# Nanobody design review: an IPT/TIG domain target

The target was an IPT/TIG domain-containing protein from Pseudomonadota.

Target sequence: MALSLIMLLGLVSPASAQSEIAAPVVNSVTPTSGPTAGGALVYISGSGFSHAQPTGAVKIGATNATYTIRSDTQITATAPANAAGTYDITVTTPGGTSVTSAADQYTYVAPPMVSSFSPSAGPTTAGRR

Starting nanobody, numbered sequentially: QVQLQESGGGLVQAGGSLRLSCKASGITLSDYVSTWYRQAPGKERELVALIYNEDEINTVDSVKGRFTISRDNVQNTVYLEMNNLKPEDTAVYYCNALGFYTGEEYWGQGTQVTVSS

Backbone model:
């Protein structure tokens, strides 16, 4: 009984075995937040990163980050400046752009007001230039 | 001048525990992301865990719940607590420091961890 069914199913070609290049996946980002001015280092963990172009493959929201591909599973990026808010980090390779998820989110936080403690020696009016 | 010195590796039975230490000199670790990598024979070096600050830690899924990274900024030392060790954890473990804004990167020489079955 099962033998006949298996033989029929066994005739289905298993997809010509063409390995479609899968899009990369972002599994986590660390840290998950940073200043709106950017400049902080961000570790991006996932898979499928090896074929990313040397520039333009990593975005936070719509803004390009600078980055280094460390391995197929790790990218280190410098967060660009961005408006306050939560953005997806995406990685693009010839296999496509990573599907967004909660795991790829990076939050830009406006800097806090410096409140009770004066700067060390610098003038507090430096913004007057 | 800058040195990252790993210690605490060795031979351990499966199910056992080890604590790796990475003592830094010539830099202040609180200015750096501290990372543990490992490399098994014939494999790429892979990130295991990182600590940005006490609230920003990432540990890869294969060791999550078993390995814990921490840092003592007074001792200028990063640790990897490894519990419930498995033979597939056998590797040379490397300490790494990468500057938040500078991109300066330093590596230790590595410490061998061998987990017998």
């Amino acid at each position: 009984m099962a033998l006949s069914l298996i033989m029929l199913l066994g005739l289905v070609s298993p997809a010509s075995a063409q390995s479609e290049i899968a899009a990369p996946v972002v599994n986590s980002v660390t840290p998950t937040s940073g200043p709106t001015a950017g400049g902080a280092l961000v570790y991006i963990s996932g898979s499928g990163f090896s074929h990313a172009q040397p520039t333009g493959a990593v975005k936070i929201g719509a803004t390009n980050a600078t980055y280094t591909i460390r391995s197929d599973t790790q990218i280190t990026a410098t967060a660009p400046a961005n408006a306050a808010g939560t953005y997806d980090i995406t990685v693009t390779t010839p296999g496509g752009t990573s599907v967004t998820s909660a795991a790829d989110q990076y939050t830009y936080v406006a800097p806090p007001m410096v409140s009770s403690f004066s700067p060390s020696a610098g003038p507090t009016t430096a913004g007057r230039r | 001048q800058v040195q990252l010195q790993e210690s605490g590796g060795g031979l351990v039975q499966a199910g056992g525990s080890l604590r790796l230490s990475c003592k830094a000199s010539g830099i202040t670790l609180s200015d750096y992301v501290s990372t543990w990598y490992r490399q098994a024979p014939g494999k790429e070096r892979e990130l295991v865990a990182l600590i940005y600050n006490e609230d920003e830690i990432n540990t890869v899924d294969s060791v999550k719940g078993r390995f814990t990274i921490s840092r003592d900024n007074v001792q200028n030392t990063v640790y990897l607590e490894m519990n419930n060790l498995k033979p597939e954890d056998t590797a040379v473990y490397y300490c790494n420091a990468l500057g938040f804004y500078t991109g300066e990167e330093y590596w230790g020489q590595g410490t061998q961890v061998t987990v017998s079955s």

All structures and outcomes came from computation, and none was measured in an experiment.

## 1. T35P/L98F/Y101H

The first design changed Thr35 in CDR1 and Leu98 and Tyr101 in CDR3. Their contacts were unknown because the starting nanobody could not be placed reliably on the target. The predicted effect was negative. Placement remained uncertain, leaving no structural explanation.

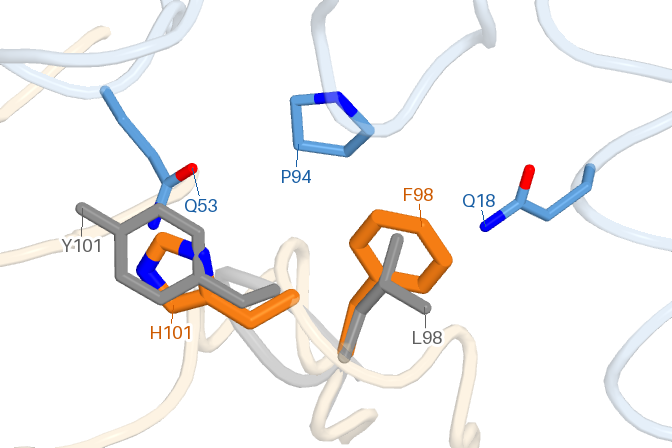
L98F and Y101H near target Gln18, Gln53 and Pro94, with the old binder overlaid on the new pose (old side chains gray, new orange, target blue). The close-ups each come from a single predicted structure, whose polar contacts are dashed; the text goes by what most predictions agree on, which may be fewer bonds.

## 2. V33L/L98Y/Y101N

Leu98 and Tyr101 of the starting nanobody were mutated again, now with Val33 in CDR1, whose contacts were also unknown. The calculation disfavored the combination and gave no dependable pose to interpret.

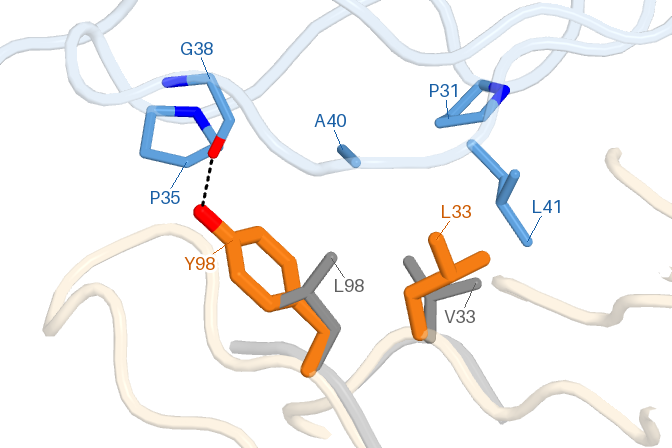
L98Y and V33L near target Pro31, Pro35 and Leu41, with the old binder overlaid on the new pose.

## 3. N58K

Lysine replaced Asn58, a CDR2 residue with no established partners. This was computed to be unfavorable, with the binding mode still unresolved. The starting sequence remained the working design.

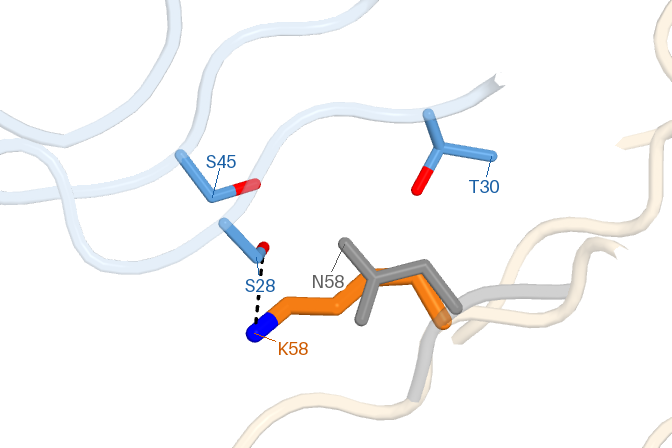
N58K beside target Ser28, Thr30 and Ser45.

## 4. L98E

Leu98 in CDR3, still without assignable contacts, became glutamate. The mutation was predicted to boost binding and entered the working design.

A defined pose emerged in which Glu98 lay against target Leu41, hydrogen-bonded to target Tyr43 and formed a salt bridge with target Arg70. Glutamate probably suited this mixed surface because its methylene groups could meet the leucine while its carboxylate reached both polar partners.

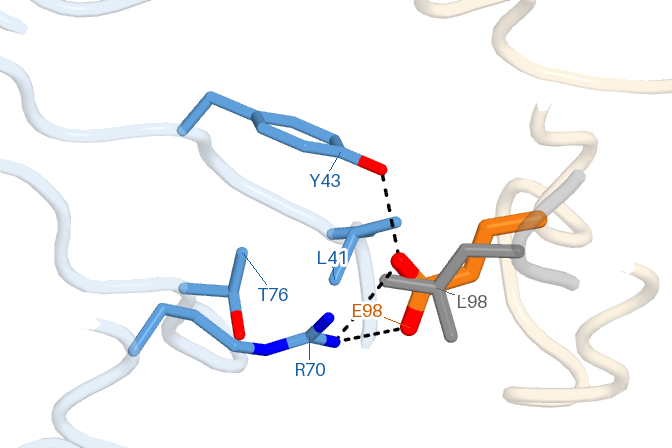
L98E among target Leu41, Tyr43, Arg70 and Thr76.

## 5. N58I

Isoleucine replaced Asn58, which in the working design hydrogen-bonded to target Ser28 and Ser45 and touched target Thr30. The result was far inferior by the score, and the pose became unreliable. Isoleucine's side chain cannot form those hydrogen bonds, which may have mattered in this particular sequence background.

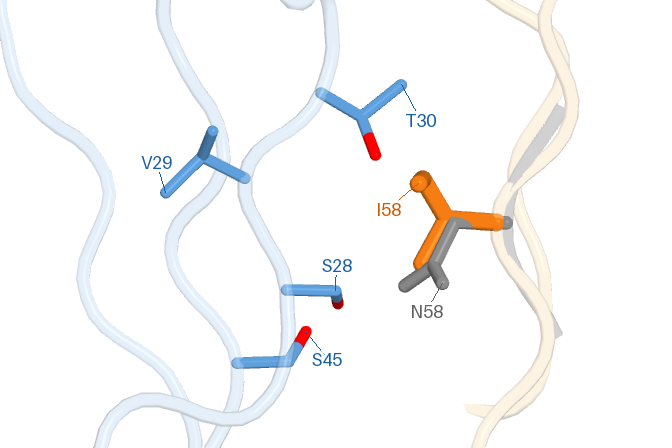
N58I superimposed on the earlier pose, near target Ser28, Thr30 and Ser45.

## 6. Y52R/G99L/F100T

Before mutation, Tyr52 in CDR2 rested against target Thr30, Pro31 and Tyr43 and hydrogen-bonded to the backbone of target Leu41. In CDR3, Gly99 grazed that leucine and Phe100 shared a backbone hydrogen bond with it.

The predicted effect was strongly negative, and no credible placement survived. Losing the well-connected tyrosine was a plausible cause, though inseparable from the CDR3 mutations.

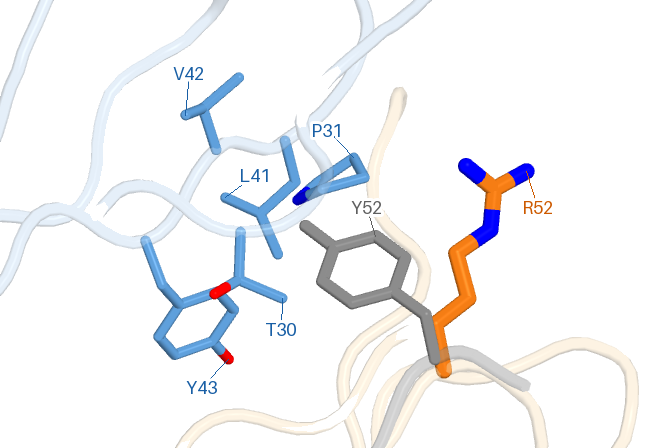
Y52R superimposed on the earlier pose, near target Pro31, Leu41 and Tyr43.

## 7. V33G/Y52W/N58K

This design removed the Val33 side chain, which touched target Tyr43, enlarged Tyr52 beside the same residue, and replaced Asn58, the partner of target Ser28 and Ser45. It was heavily disfavored by the calculation. With the pose undetermined, lost packing, added bulk and lost hydrogen bonds all remained possible explanations.

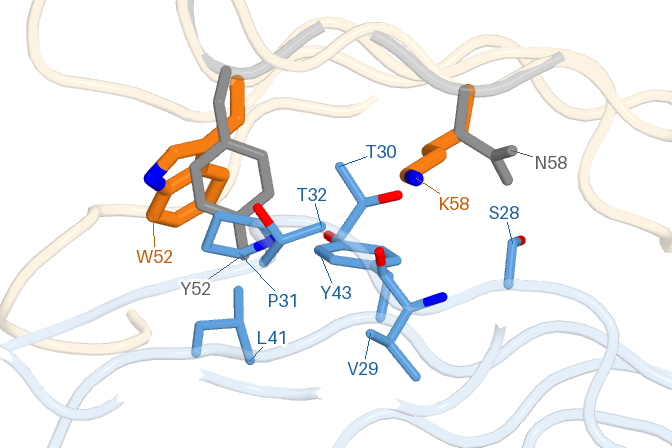
Y52W and N58K superimposed on the earlier pose, near target Ser28, Thr30, Pro31 and Tyr43.

## 8. E56Q/N58I/F100R

Glu56 in CDR2 had touched target Pro31 and hydrogen-bonded to the side chain and backbone of target Thr32. Asn58 had engaged target Ser28, Thr30 and Ser45, and Phe100 the backbone of target Leu41. Mutating all three was predicted to boost binding greatly, and the set was carried forward alongside L98E.

Gln56 and Ile58 kept their packing against target Pro31 and Thr30, respectively, but lost the hydrogen bonds, while Arg100 preserved the backbone pairing. Binder Tyr52 gained packing against target Leu41, although both it and binder Leu50 left target Thr30. These contacts did not explain the gain. Since N58I alone had been very unfavorable, its effect was apparently altered or outweighed by one or both companions.

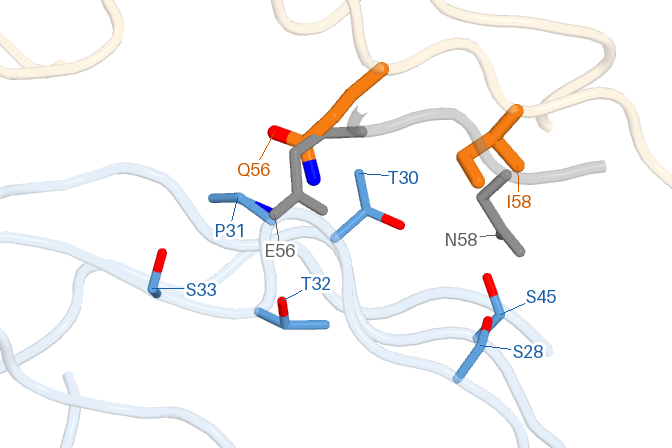
E56Q and N58I near target Ser28, Thr30, Pro31, Thr32 and Ser45.

## 9. G99K/R100W/Y101D

Three consecutive CDR3 residues changed: Gly99 and Arg100, both adjoining target Leu41, and Tyr101, which covered target Pro35, Gly39 and Ala40. The design was computed to be highly unfavorable.

In a shifted pose, Trp100 met target Leu41, Thr76 and Ala77 but lacked the backbone bond, and neither Lys99 nor Asp101 found a lasting partner. Binder Val33 and Tyr52 also lost contacts. The tryptophan's packing presumably could not offset these losses.

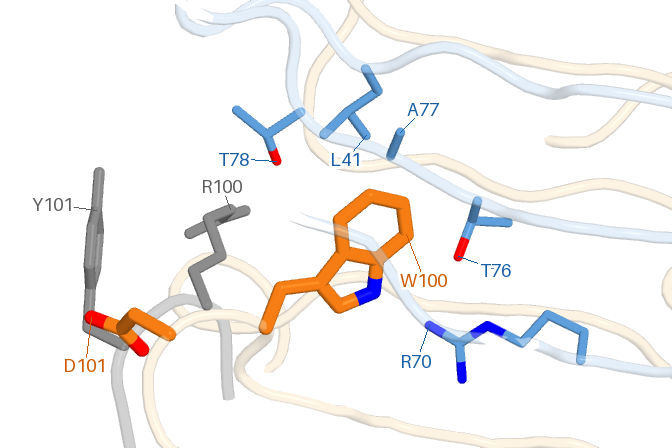
R100W and Y101D near target Leu41, Thr76 and Ala77, with the old binder overlaid on the new pose.

## 10. E105R

This mutation reversed the charge of Glu105 in CDR3, which formed a salt bridge with target Arg70. It was predicted to diminish binding. Arg105 still touched that arginine, probably exchanging attraction for repulsion. In the binder's framework, Glu44 lost target Ser71 and Asp72, and Leu47 lost target Tyr43.

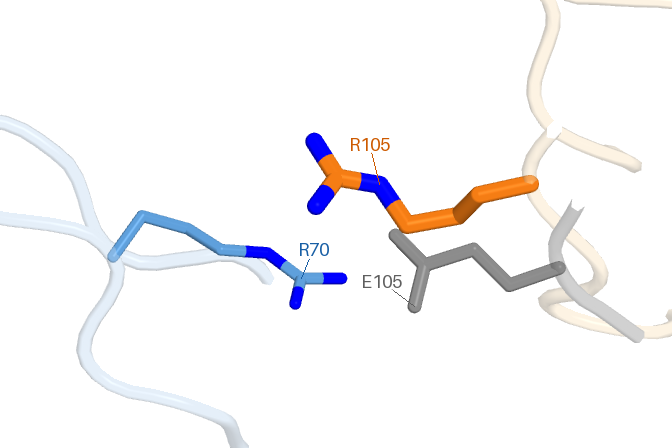
E105R beside target Arg70.

## 11. V33Y/Y52V/G99V

Binder Val33 and Tyr52 both lay against target Leu41 and Tyr43, while Gly99 brushed the leucine. Replacing all three gave a much inferior design by the score. The nanobody adopted another pose, with Val52 just reaching target Leu41 and Tyr33 and Val99 making no persistent contact. The original fit may have depended on the arrangement of large and small side chains.

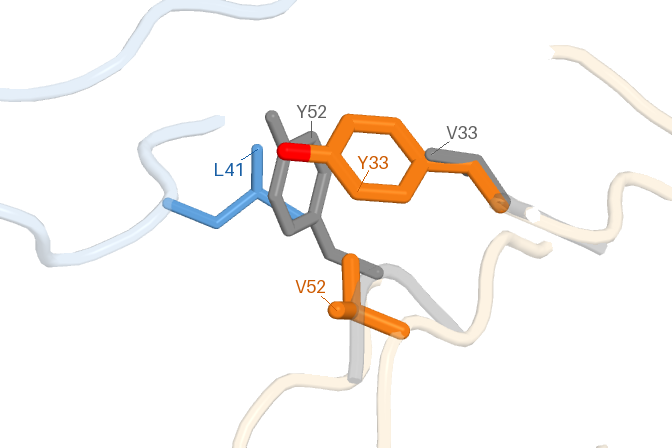
Y52V and V33Y near target Leu41, with the old binder overlaid on the new pose.

## 12. V33D/G99V/Y101M

Here Val33, against target Leu41 and Tyr43, became acidic, Gly99 gained a side chain, and Tyr101 gave up its ring at target Pro35, Gly39 and Ala40. The calculation strongly disfavored this design. In a different pose, Asp33 skimmed target Arg70, and Val99 and Met101 had no stable partners. Disrupted nonpolar packing was a likely contributor, but no mutation was isolated.

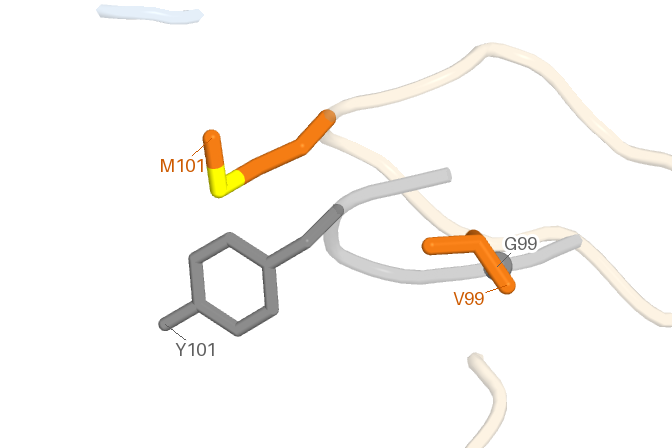
Y101M and G99V, with the old binder overlaid on the new pose and no target residue near enough to draw.

## 13. E98D

Glu98, which engaged target Leu41, Tyr43 and Arg70, was shortened by one methylene. The predicted effect was negative.

Asp98 kept only the salt bridge. The pose shifted, bringing binder Tyr37 and Leu47 onto target Arg70 and taking binder Val33 and Leu47 off target Tyr43. Because the charge was unchanged, reach appeared to matter here.

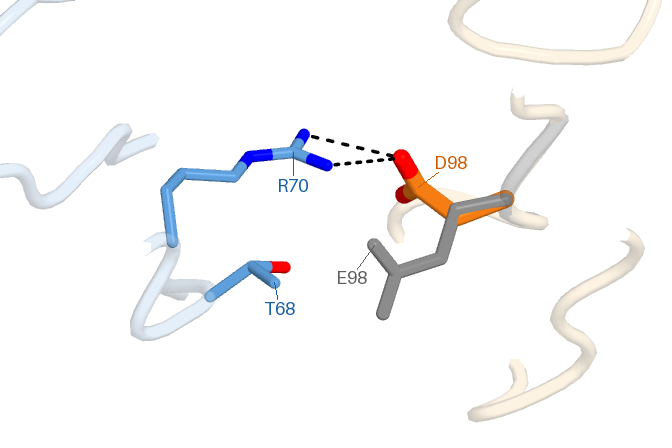
E98D near target Thr68 and Arg70, with the old binder overlaid on the new pose.

## 14. Q56E/I58Q/E98R

Gln56 and Ile58, touching target Pro31 and Thr30 respectively, were mutated together with Glu98, a salt-bridge partner of target Arg70. The combination was predicted to diminish binding sharply.

Glu56 regained a hydrogen bond to the backbone of target Thr32, and Gln58 bonded to target Thr30, Gln74 and the Tyr43 backbone. However, Arg98 sat near target Arg70, the pose moved, and binder Glu44 and Tyr52 lost contacts. Repulsion plausibly outweighed the added bonds, though E98R was not tested alone.

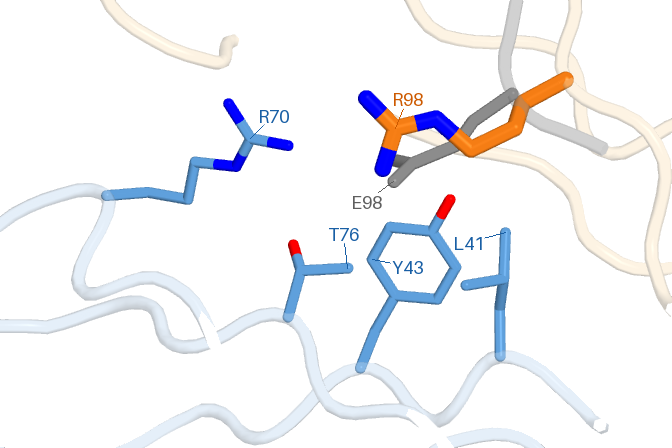
E98R among target Leu41, Tyr43, Arg70 and Thr76.

## 15. Y101S

Serine replaced Tyr101, the CDR3 residue covering target Pro35, Gly39 and Ala40. This single mutation was computed to be very unfavorable. Ser101 made only marginal contact with target Gly39, suggesting that this patch of small residues needed a broad side chain to cover it.

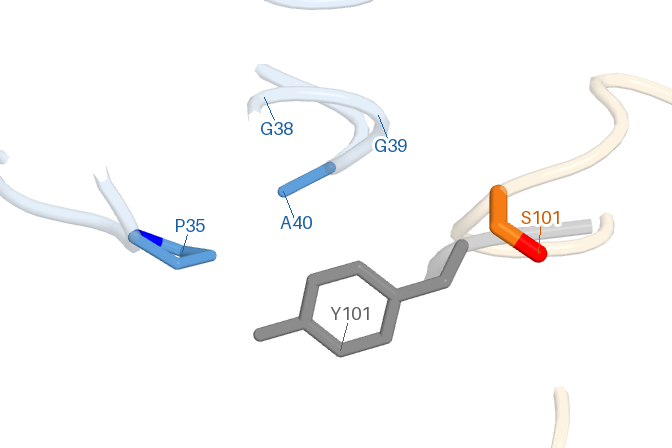
Y101S beside target Pro35, Gly38, Gly39 and Ala40.

## 16. L50V

Leu50 in CDR2, which leaned on target Tyr43, was trimmed to valine. By the score, this was inferior to the working design.

Val50 kept the contact, while binder Thr35 and Tyr37 gained hydrogen bonds to target Tyr43 and Arg70, respectively. Binder Glu44, however, lost target Ser71 and Asp72. The shorter side chain may have changed how the framework settled, but the contacts gave no clear cause.

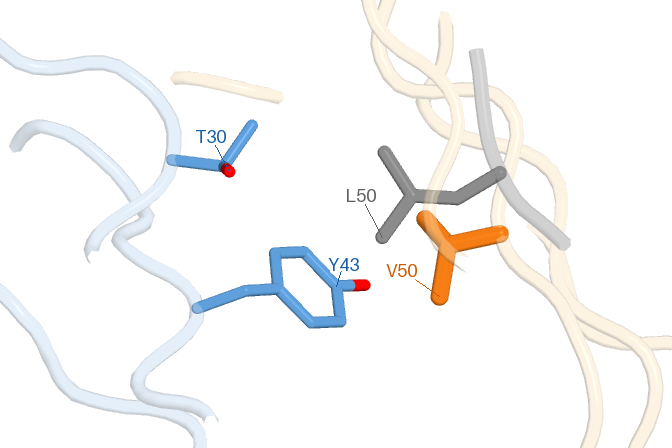
L50V beside target Thr30 and Tyr43.

## What the predictions favored

The best design overall was design 8, carrying E56Q/N58I/L98E/F100R. It was far superior to the start by the score, and its interface was modelled with moderate confidence.

Final sequence: QVQLQESGGGLVQAGGSLRLSCKASGITLSDYVSTWYRQAPGKERELVALIYNEDQIITVDSVKGRFTISRDNVQNTVYLEMNNLKPEDTAVYYCNAEGRYTGEEYWGQGTQVTVSS

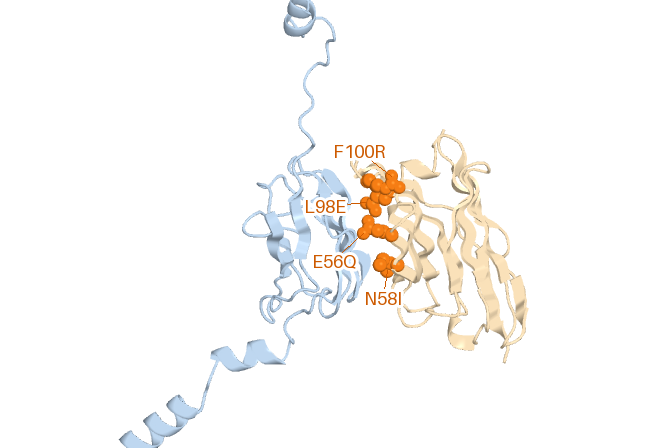
The final complex, with the target pale blue, the binder pale orange and the E56Q/N58I/L98E/F100R side chains as orange spheres.

The predictions favored acidic residues at binder positions 98 and 105, facing target Arg70. Glutamate at 98 was long enough to reach target Leu41 and Tyr43 as well. Single mutations also supported a broad ring at 101, over target Pro35, Gly39 and Ala40, and leucine over valine at 50.

Evidence from combined mutations was less direct. It favored keeping a compact nonpolar Val33, an aromatic Tyr52 and a minimal Gly99 around target Leu41. Binder Gln56, Ile58 and Arg100 were favored as a set, with position 100 bonding through its backbone. Framework Glu44 and Leu47 added contacts but were never mutated.

The calculations argued against positive charge near target Arg70, shorter side chains at binder positions 50, 98 or 101, and N58I on its own. Extra hydrogen bonds did not reliably improve predicted binding.